# Designing a minibinder for an AsnC-type helix-turn-helix protein

The target is an AsnC-type helix-turn-helix domain protein from Pseudomonadaceae.

Target sequence: MNDIQLDRMDTRIISALRKDGRISHQQLSTQVGLSPSQCLRRVKKLEETGVIRGYTALIDESKLGNDINAWIIVTLHRNKPGARERVALLLQNRPWVRLATGITGDVDFMIRVVAPRMADFTKILVDELSCHPDISSTQSFICLDDLVGH

Starting binder, 92 residues: DDDDLDDFLLSFLRRRRRATLDLTYFNKDDFRDDLDDLLARLSRSGGTVFHIYSNNNTIYFYVKHGKDYFVFVFEFDDDDGPRAHITARRRR

Backbone model:
């Protein structure tokens, strides 16, 4: 099922795609040292096998009017059956959540949230998170910039 | 009240180590408008919110202003209509 063998050329293709997901097969050919047809076949196989899960755009949130960008650590109440599932569903269905990941340790989720202004962000914290019956607490860290990744 | 919040902030930033302000609001929108005004005023004065902690009825704003550090604490009761007990404390 996931019997995937990656060679050095596949690794170079992946590295190039991490930097530019819109790279043409001709440009990829030049960077990797394979023919364009070889690049096409290998990229398609990486997609078909699920090594490449998809493509997305990196968006400058401030240009969309979201001046607040924050990481939030969410801690659930213990001993509440179904709490994790209910909160995970909440996070998956909110447009102000840009990323949500379950994490290990004494906390439960780490999420990336955007909002236009601090007051809008505080409304999310109070109405959507702090008042949620399954959520015990949150910790928010205001993002300054993205140095690597997105 | 906007005037009360502005007076609180200006007085606190000038010389107090600790200050409190109690406000009662008709609705959540008025509370959030005053919070927005406070945060905007802090920003214009050079304050930066660097950390926020919240639980079910309290929000803590950790603010840096020059060499000074403040914690603003907003306590509220959603069920009886929002009221705020704003506490600020200087650490330096």

Every structure and binding outcome here comes from prediction, and none has been measured.

## The binder's second helix and second strand

What happens when the binder takes Leu39Tyr in its second helix, His51Lys in its second strand and Asn56Lys in the following loop? The starting design has no reliable placement on the target, so the old residues have no contacts to report.

Predicted affinity is much higher, and this design becomes the reference, the best so far, on which the next step builds. Tyr39 rests against the target's Ile68 and Met118, Lys51 lies along its Gln139 and Phe141, and Lys56 grazes its Ser130 and Cys131. The swaps arrive together, so none can claim the gain alone.

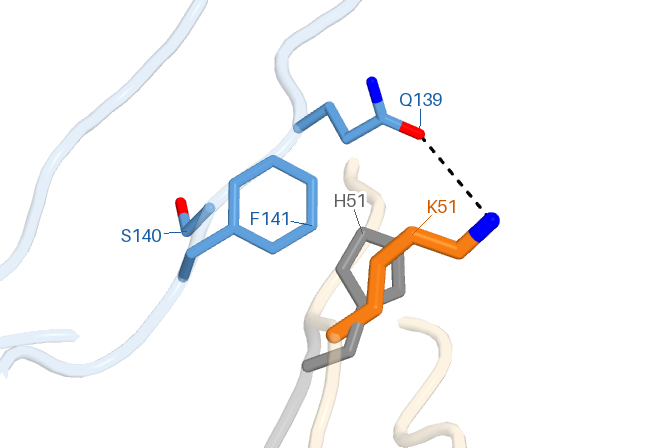
His51Lys beside the target's Gln139, Ser140 and Phe141, with the old side chain gray, the new one orange and target residues blue. Dashes in these pictures mark polar contacts in a single prediction; the description keeps to bonds found in a majority of the models.

Does a change of shape matter in Ile52Leu? On the second strand, Ile52 touches the target's Met118 and Phe121 and shares a backbone hydrogen bond with its Ser140.

The swap raises predicted affinity and is kept. Leu52 retains Phe121 and the backbone bond, and gives up Met118 for Leu125, Ser140 and Ile142. Nearby, the binder's Ser54 switches its hydrogen bond from the target's Ser130 to Thr138, while Lys56 bonds to Ser130. Leucine branches farther from the backbone, which may suit this hydrophobic patch.

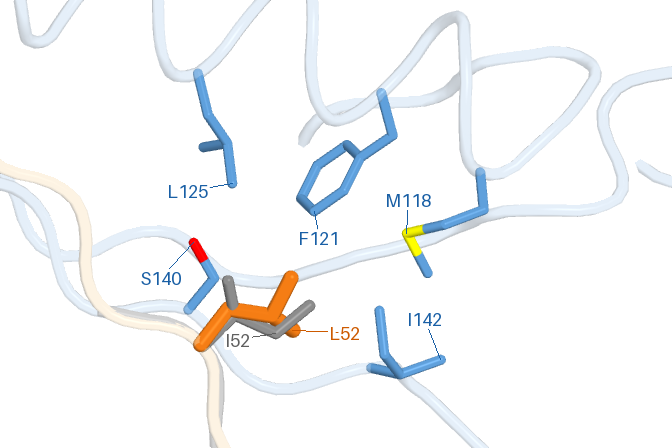
Ile52Leu among the target's Met118, Phe121, Leu125, Ser140 and Ile142.

How do Asp36Asn, Phe76Leu and Ala84Val fare together? In the helix, Asp36 forms a salt bridge with the target's Arg117 and hydrogen bonds to the backbone of Met118 and Ala119. On later strands, Phe76 touches the target's Val126, and Ala84 has no lasting contact.

Predicted affinity falls sharply, so the reference stands. Asn36 keeps the Ala119 bond but loses the Met118 bond and the salt bridge. Leu76 still meets Val126, and Val84 stays off the target. The missing charge is a plausible cause, though this step cannot isolate it.

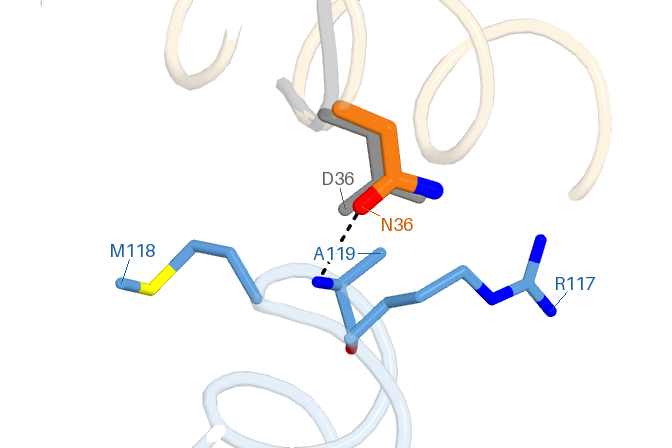
Asp36Asn next to the target's Arg117, Met118 and Ala119.

What does an aromatic ring do in Arg32Phe? The helix residue Arg32 leans on the target's Ala119 and Lys123, hydrogen bonds to Thr122 and forms a salt bridge with Asp127.

Predicted affinity is higher, and Phe32 joins the reference. The ring spreads across Ala119, Thr122, Lys123, Val126 and Asp127 on the target's helix. New salt bridges link the binder's Lys28 to Asp127 and its Asp29 to Lys123. The ring probably covers this surface better while its neighbors take over the charge pairing.

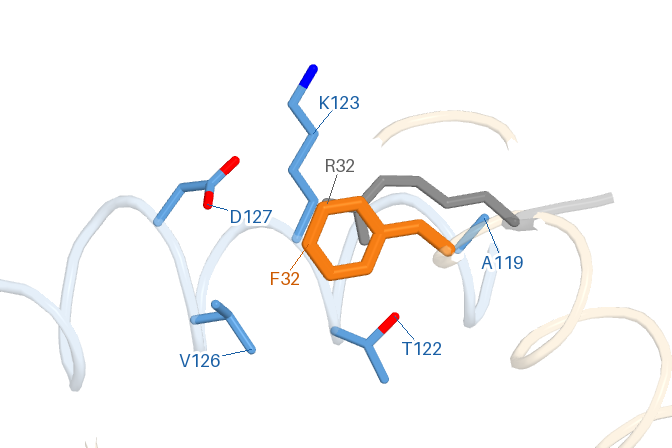
Arg32Phe against the target's Ala119, Thr122, Lys123, Val126 and Asp127.

## The binder's strands and the loop between them

What follows from combining Ser54Ile, Lys56Glu and Asn57Asp? On the strand, Ser54 bonds to the target's Thr138 through both backbone and side chain. In the loop, Lys56 bonds to the target's Ser130, and Asn57 brushes its Val126 and Cys131.

The trio gives much lower predicted affinity and is dropped. Ile54 reaches Leu125 but keeps only the backbone bond to Thr138, Glu56 holds Ser130 less extensively, and Asp57 loses steady contact. Thinner hydrogen bonding or added negative charge could be responsible.

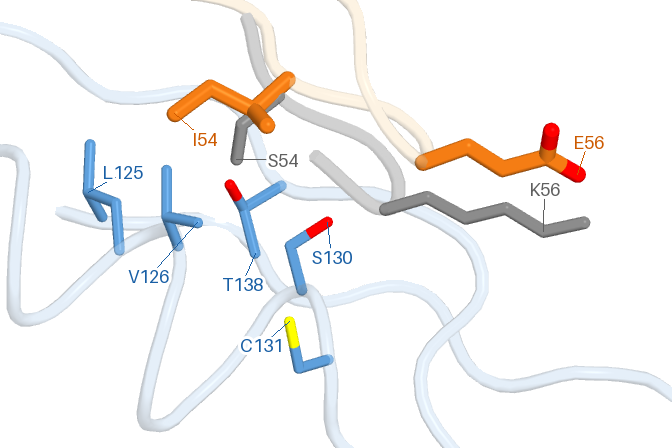
Ser54Ile and Lys56Glu near the target's Leu125, Val126, Ser130, Cys131 and Thr138.

How does the third strand respond to Ile59Trp? Ile59 sits against the target's Thr122 and Val126.

Predicted affinity is far lower, and the binder can no longer be placed with confidence. Tryptophan is probably too bulky for the space against the target's helix, and Ile59 stays.

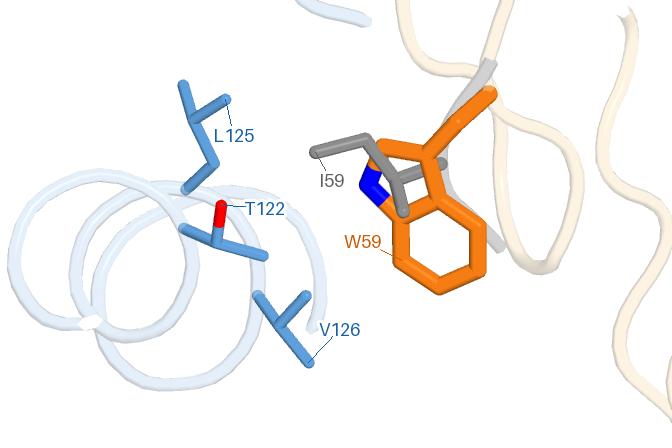
Ile59Trp by the target's Thr122, Leu125 and Val126.

What about a charge on the second strand, with Leu52Lys? Leu52 nestles among the target's Phe121, Leu125 and Ile142, and its backbone pairs with Ser140.

Here predicted affinity drops steeply, and no dependable binding arrangement emerges. Isoleucine and leucine both fit this oily patch, whereas lysine would likely bury a charge without a partner. The reference keeps Leu52.

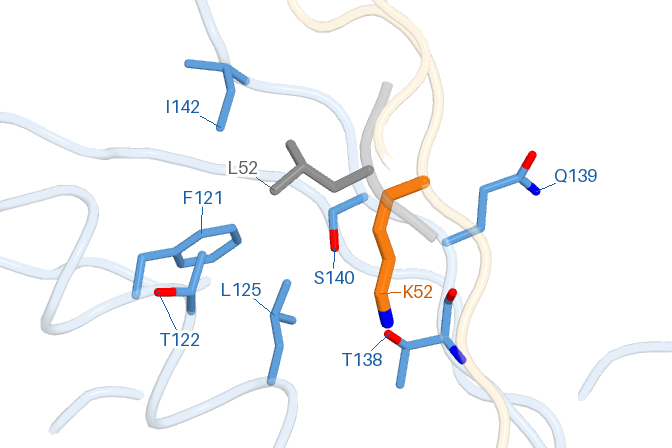
Leu52Lys, laid onto the earlier design's pose, with the target's Phe121, Thr122, Leu125, Thr138, Gln139, Ser140 and Ile142.

## The helix face, loops and third strand

Does one extra carbon matter in Asp36Glu? Asp36 pairs with the target's Arg117, and both touches Met118 and Ala119 and bonds to their backbone.

Predicted affinity rises, making this the new reference. Glu36 keeps the salt bridge and the Ala119 bond and now also lies along Arg117, though the Met118 bond goes, as does a bridge from the binder's Asp33 to Arg117. The longer side chain may present the same charge at a more comfortable distance.

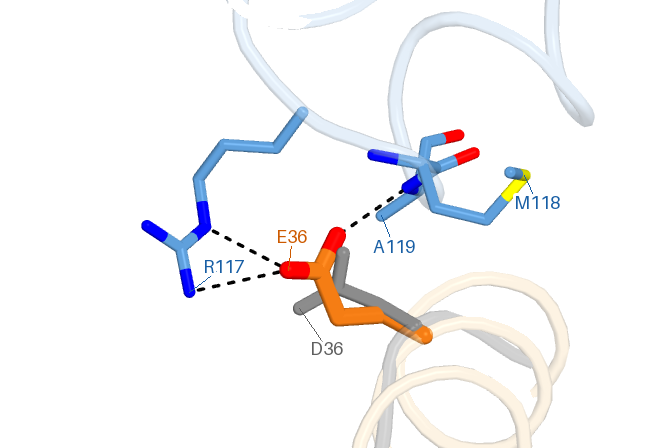
Asp36Glu beside the target's Arg117, Met118 and Ala119.

What does Gly81Arg do? Gly81 sits in a binder loop with no regular contact with the target.

The result is lower predicted affinity, so glycine stays. Arg81 makes no steady contact either, yet the binder's Lys28, Ser54 and Asn57 each lose an interaction. The contacts offer no direct explanation, though the loop may need glycine's flexibility.

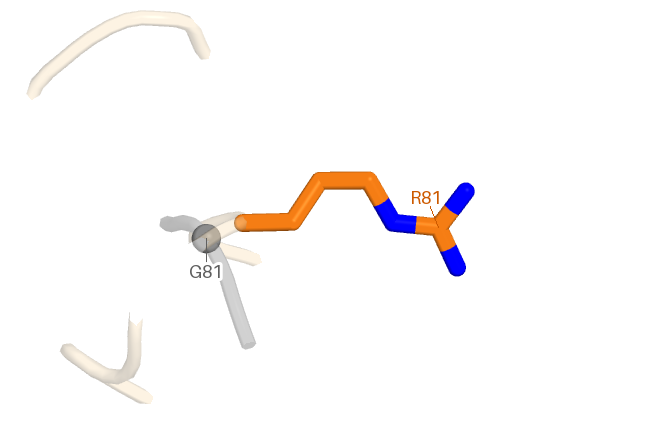
Gly81Arg, with no target residue close enough to be drawn.

How does a nonpolar side chain fare in Asn57Val? In the reference, the loop residue Asn57 touches the target's Cys131.

Predicted affinity is lower, and the swap is set aside. Val57 meets Val126 instead, while the binder's Ile59 loses touch with the target's Leu125. Branched valine may suit the loop's shape less well than asparagine.

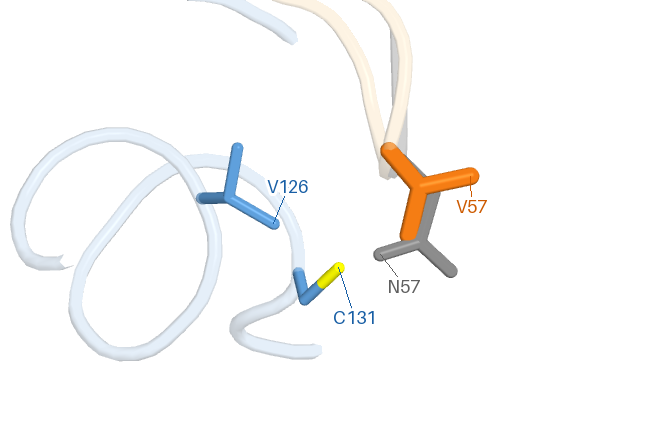
Asn57Val near the target's Val126 and Cys131.

What happens to the third strand with Phe61Thr? Phe61 rests on the target's Thr122.

Predicted affinity ends up much lower, and Phe61 is retained. Thr61 makes no lasting contact, and the binder's Phe32 slips off the target's Ala119 and Asp127. Some contacts appear elsewhere, but the large ring seems to help seat the binder's helix.

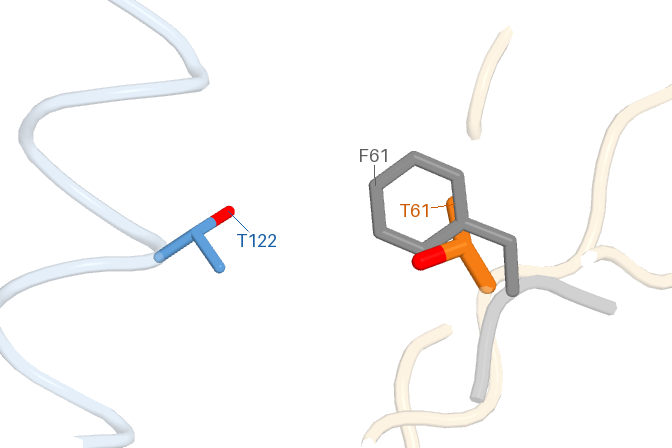
Phe61Thr opposite the target's Thr122.

## Along the target's helix

What does an acid bring in Phe32Asp? Phe32 covers the target's helix from Ala119 to Asp127, including positively charged Lys123.

It brings a large drop in predicted affinity and is not kept. Asp32 forms salt bridges with Arg117 and Lys123, but leaves Thr122, Val126 and Asp127, and the binder's Lys28 and Asp29 lose their own bridges. As with arginine, charge pairing here appears to be worth less than the ring's broad coverage.

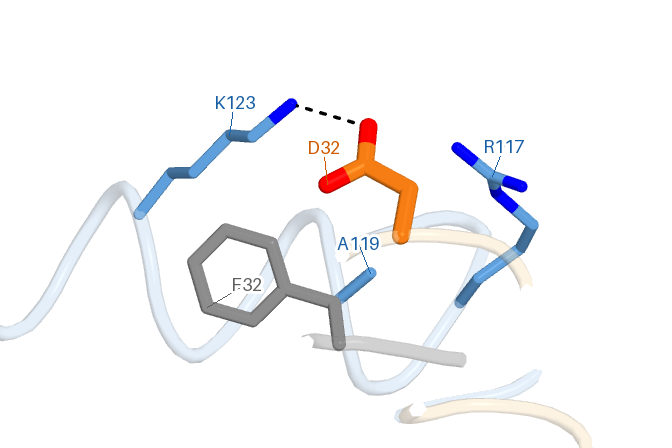
Phe32Asp, with the old binder laid onto the new pose, near the target's Arg117, Ala119 and Lys123.

How do Glu36Arg, Tyr53Asn and Lys56Glu work as a set? Glu36 pairs with the target's Arg117, Tyr53 on the second strand touches its Ser137, and Lys56 bonds to its Ser130.

Predicted affinity is far below that of the reference, which stands, and the binder's placement becomes uncertain. Arg36 would be expected to repel Arg117, but the other swaps may contribute too.

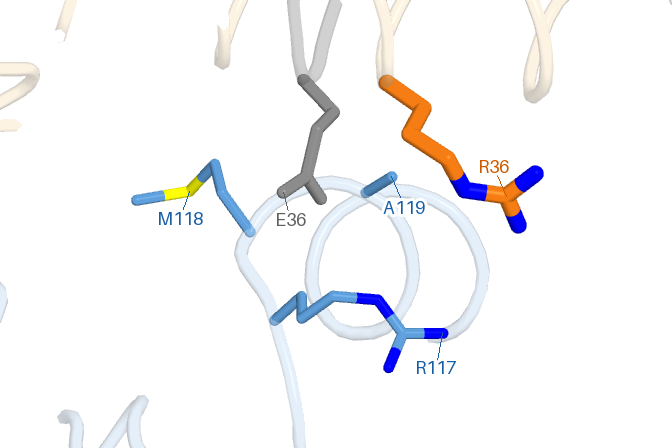
Glu36Arg by the target's Arg117, Met118 and Ala119.

Does the ring matter in Tyr39Ile? The helix residue Tyr39 leans on the target's Met118.

Predicted affinity is much lower, so tyrosine remains. Ile39 still touches Met118, but farther along the helix Phe32 loses the target's Ala119 and Asp127. The aromatic ring may position the helix in a way the smaller side chain cannot.

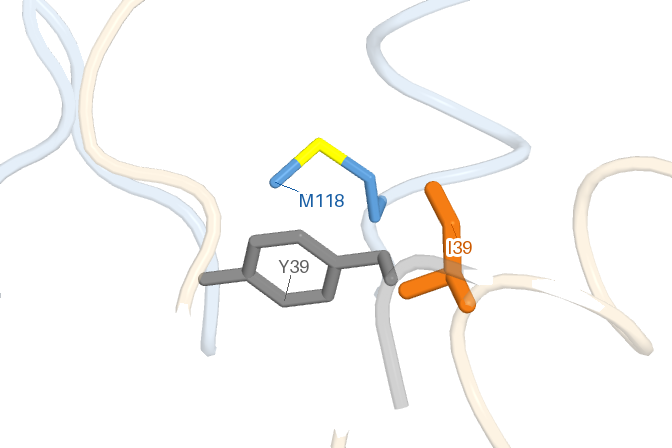
Tyr39Ile against the target's Met118.

What comes of Glu36Met, which keeps a long side chain but removes the charge? Glu36 contacts the target's Arg117, Met118 and Ala119, with a salt bridge to the first and a hydrogen bond to the backbone of the last.

Predicted affinity plunges, the model finds no convincing way to seat the binder, and Glu36 stays. Methionine cannot replace those polar interactions. This lone swap suggests that the site needs an acid, consistent with the earlier asparagine and arginine variants.

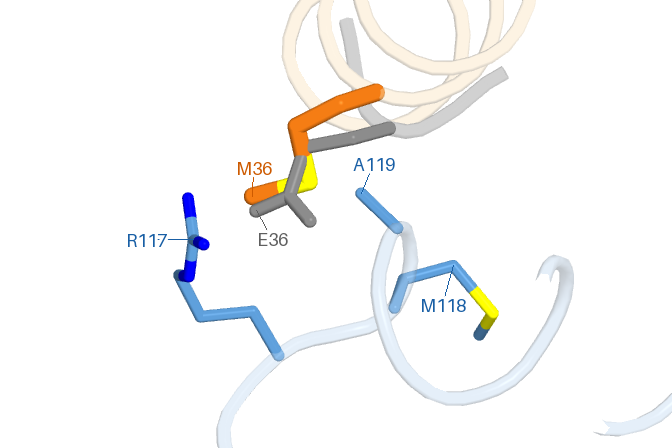
Glu36Met alongside the target's Arg117, Met118 and Ala119.

What is the joint effect of Lys28Thr, Phe32Arg and Phe61Tyr? In the binder's helix, Lys28 pairs with the target's Asp127 and Phe32 spans Ala119 to Asp127, while Phe61 on the third strand meets Thr122.

The combination leaves predicted affinity far lower, with no trustworthy placement, and is discarded. Earlier designs docked with Arg32, so that swap alone probably does not explain it. Losing the Lys28 bridge or adding a hydroxyl near Thr122 may also count.

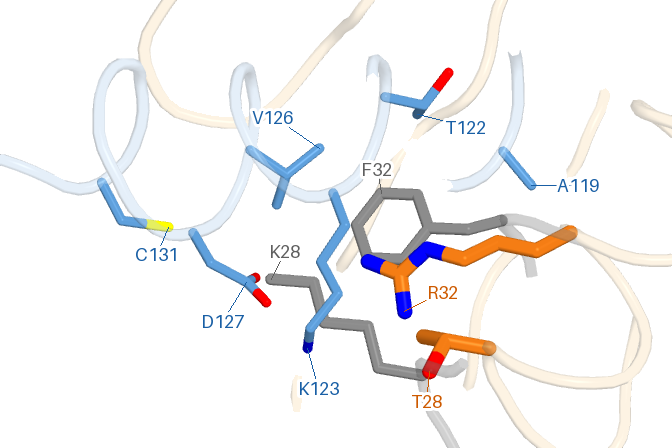
Phe32Arg and Lys28Thr near the target's Ala119, Thr122, Lys123, Val126, Asp127 and Cys131.

## What this target wants

The best design overall is the reference made by Asp36Glu, which also carries Arg32Phe, Leu39Tyr, His51Lys, Ile52Leu and Asn56Lys. Its interface is confidently modelled, and its predicted affinity is much higher than at the start.

Final binder: DDDDLDDFLLSFLRRRRRATLDLTYFNKDDFFDDLEDLYARLSRSGGTVFKLYSNKNTIYFYVKHGKDYFVFVFEFDDDDGPRAHITARRRR

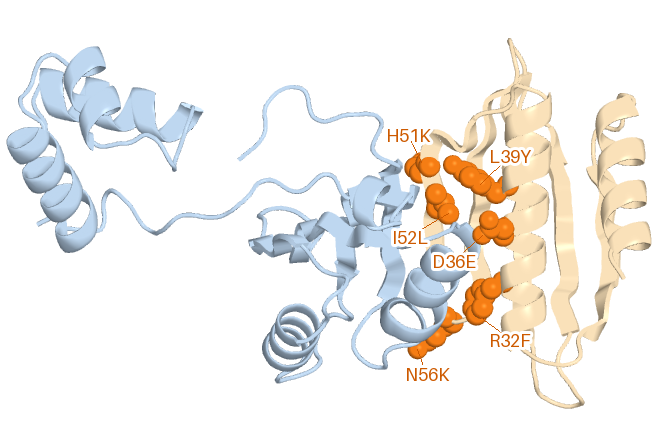
The whole final complex, with the target pale blue, the binder pale orange and side chains that differ from the start as orange spheres.

On the binder's helix, the predictions favor an acid at 36, preferably glutamate, facing the target's Arg117. They favor aromatic rings at 32, across the target's helix, and at 39, on its Met118. The binder's Lys28 and Asp29 add salt bridges to the target's Asp127 and Lys123.

On the strands, they favor backbone pairing of binder positions 52 and 54 with the target's Ser140 and Thr138, and leucine at 52 in the Phe121, Leu125 and Ile142 patch. Isoleucine at 59 and phenylalanine at 61 suit the surface around the target's Thr122. The binder's Lys51, Ser54 and Lys56 also make contacts, though none is tested alone.

The predictions argue against removing the acid at 36, putting a charge at 32 or 52, trading the rings at 39 and 61 for smaller side chains, or crowding 59 with tryptophan. They also prefer Asn57 to valine and Gly81 to arginine in the binder's loops, even though position 81 makes no steady contact with the target.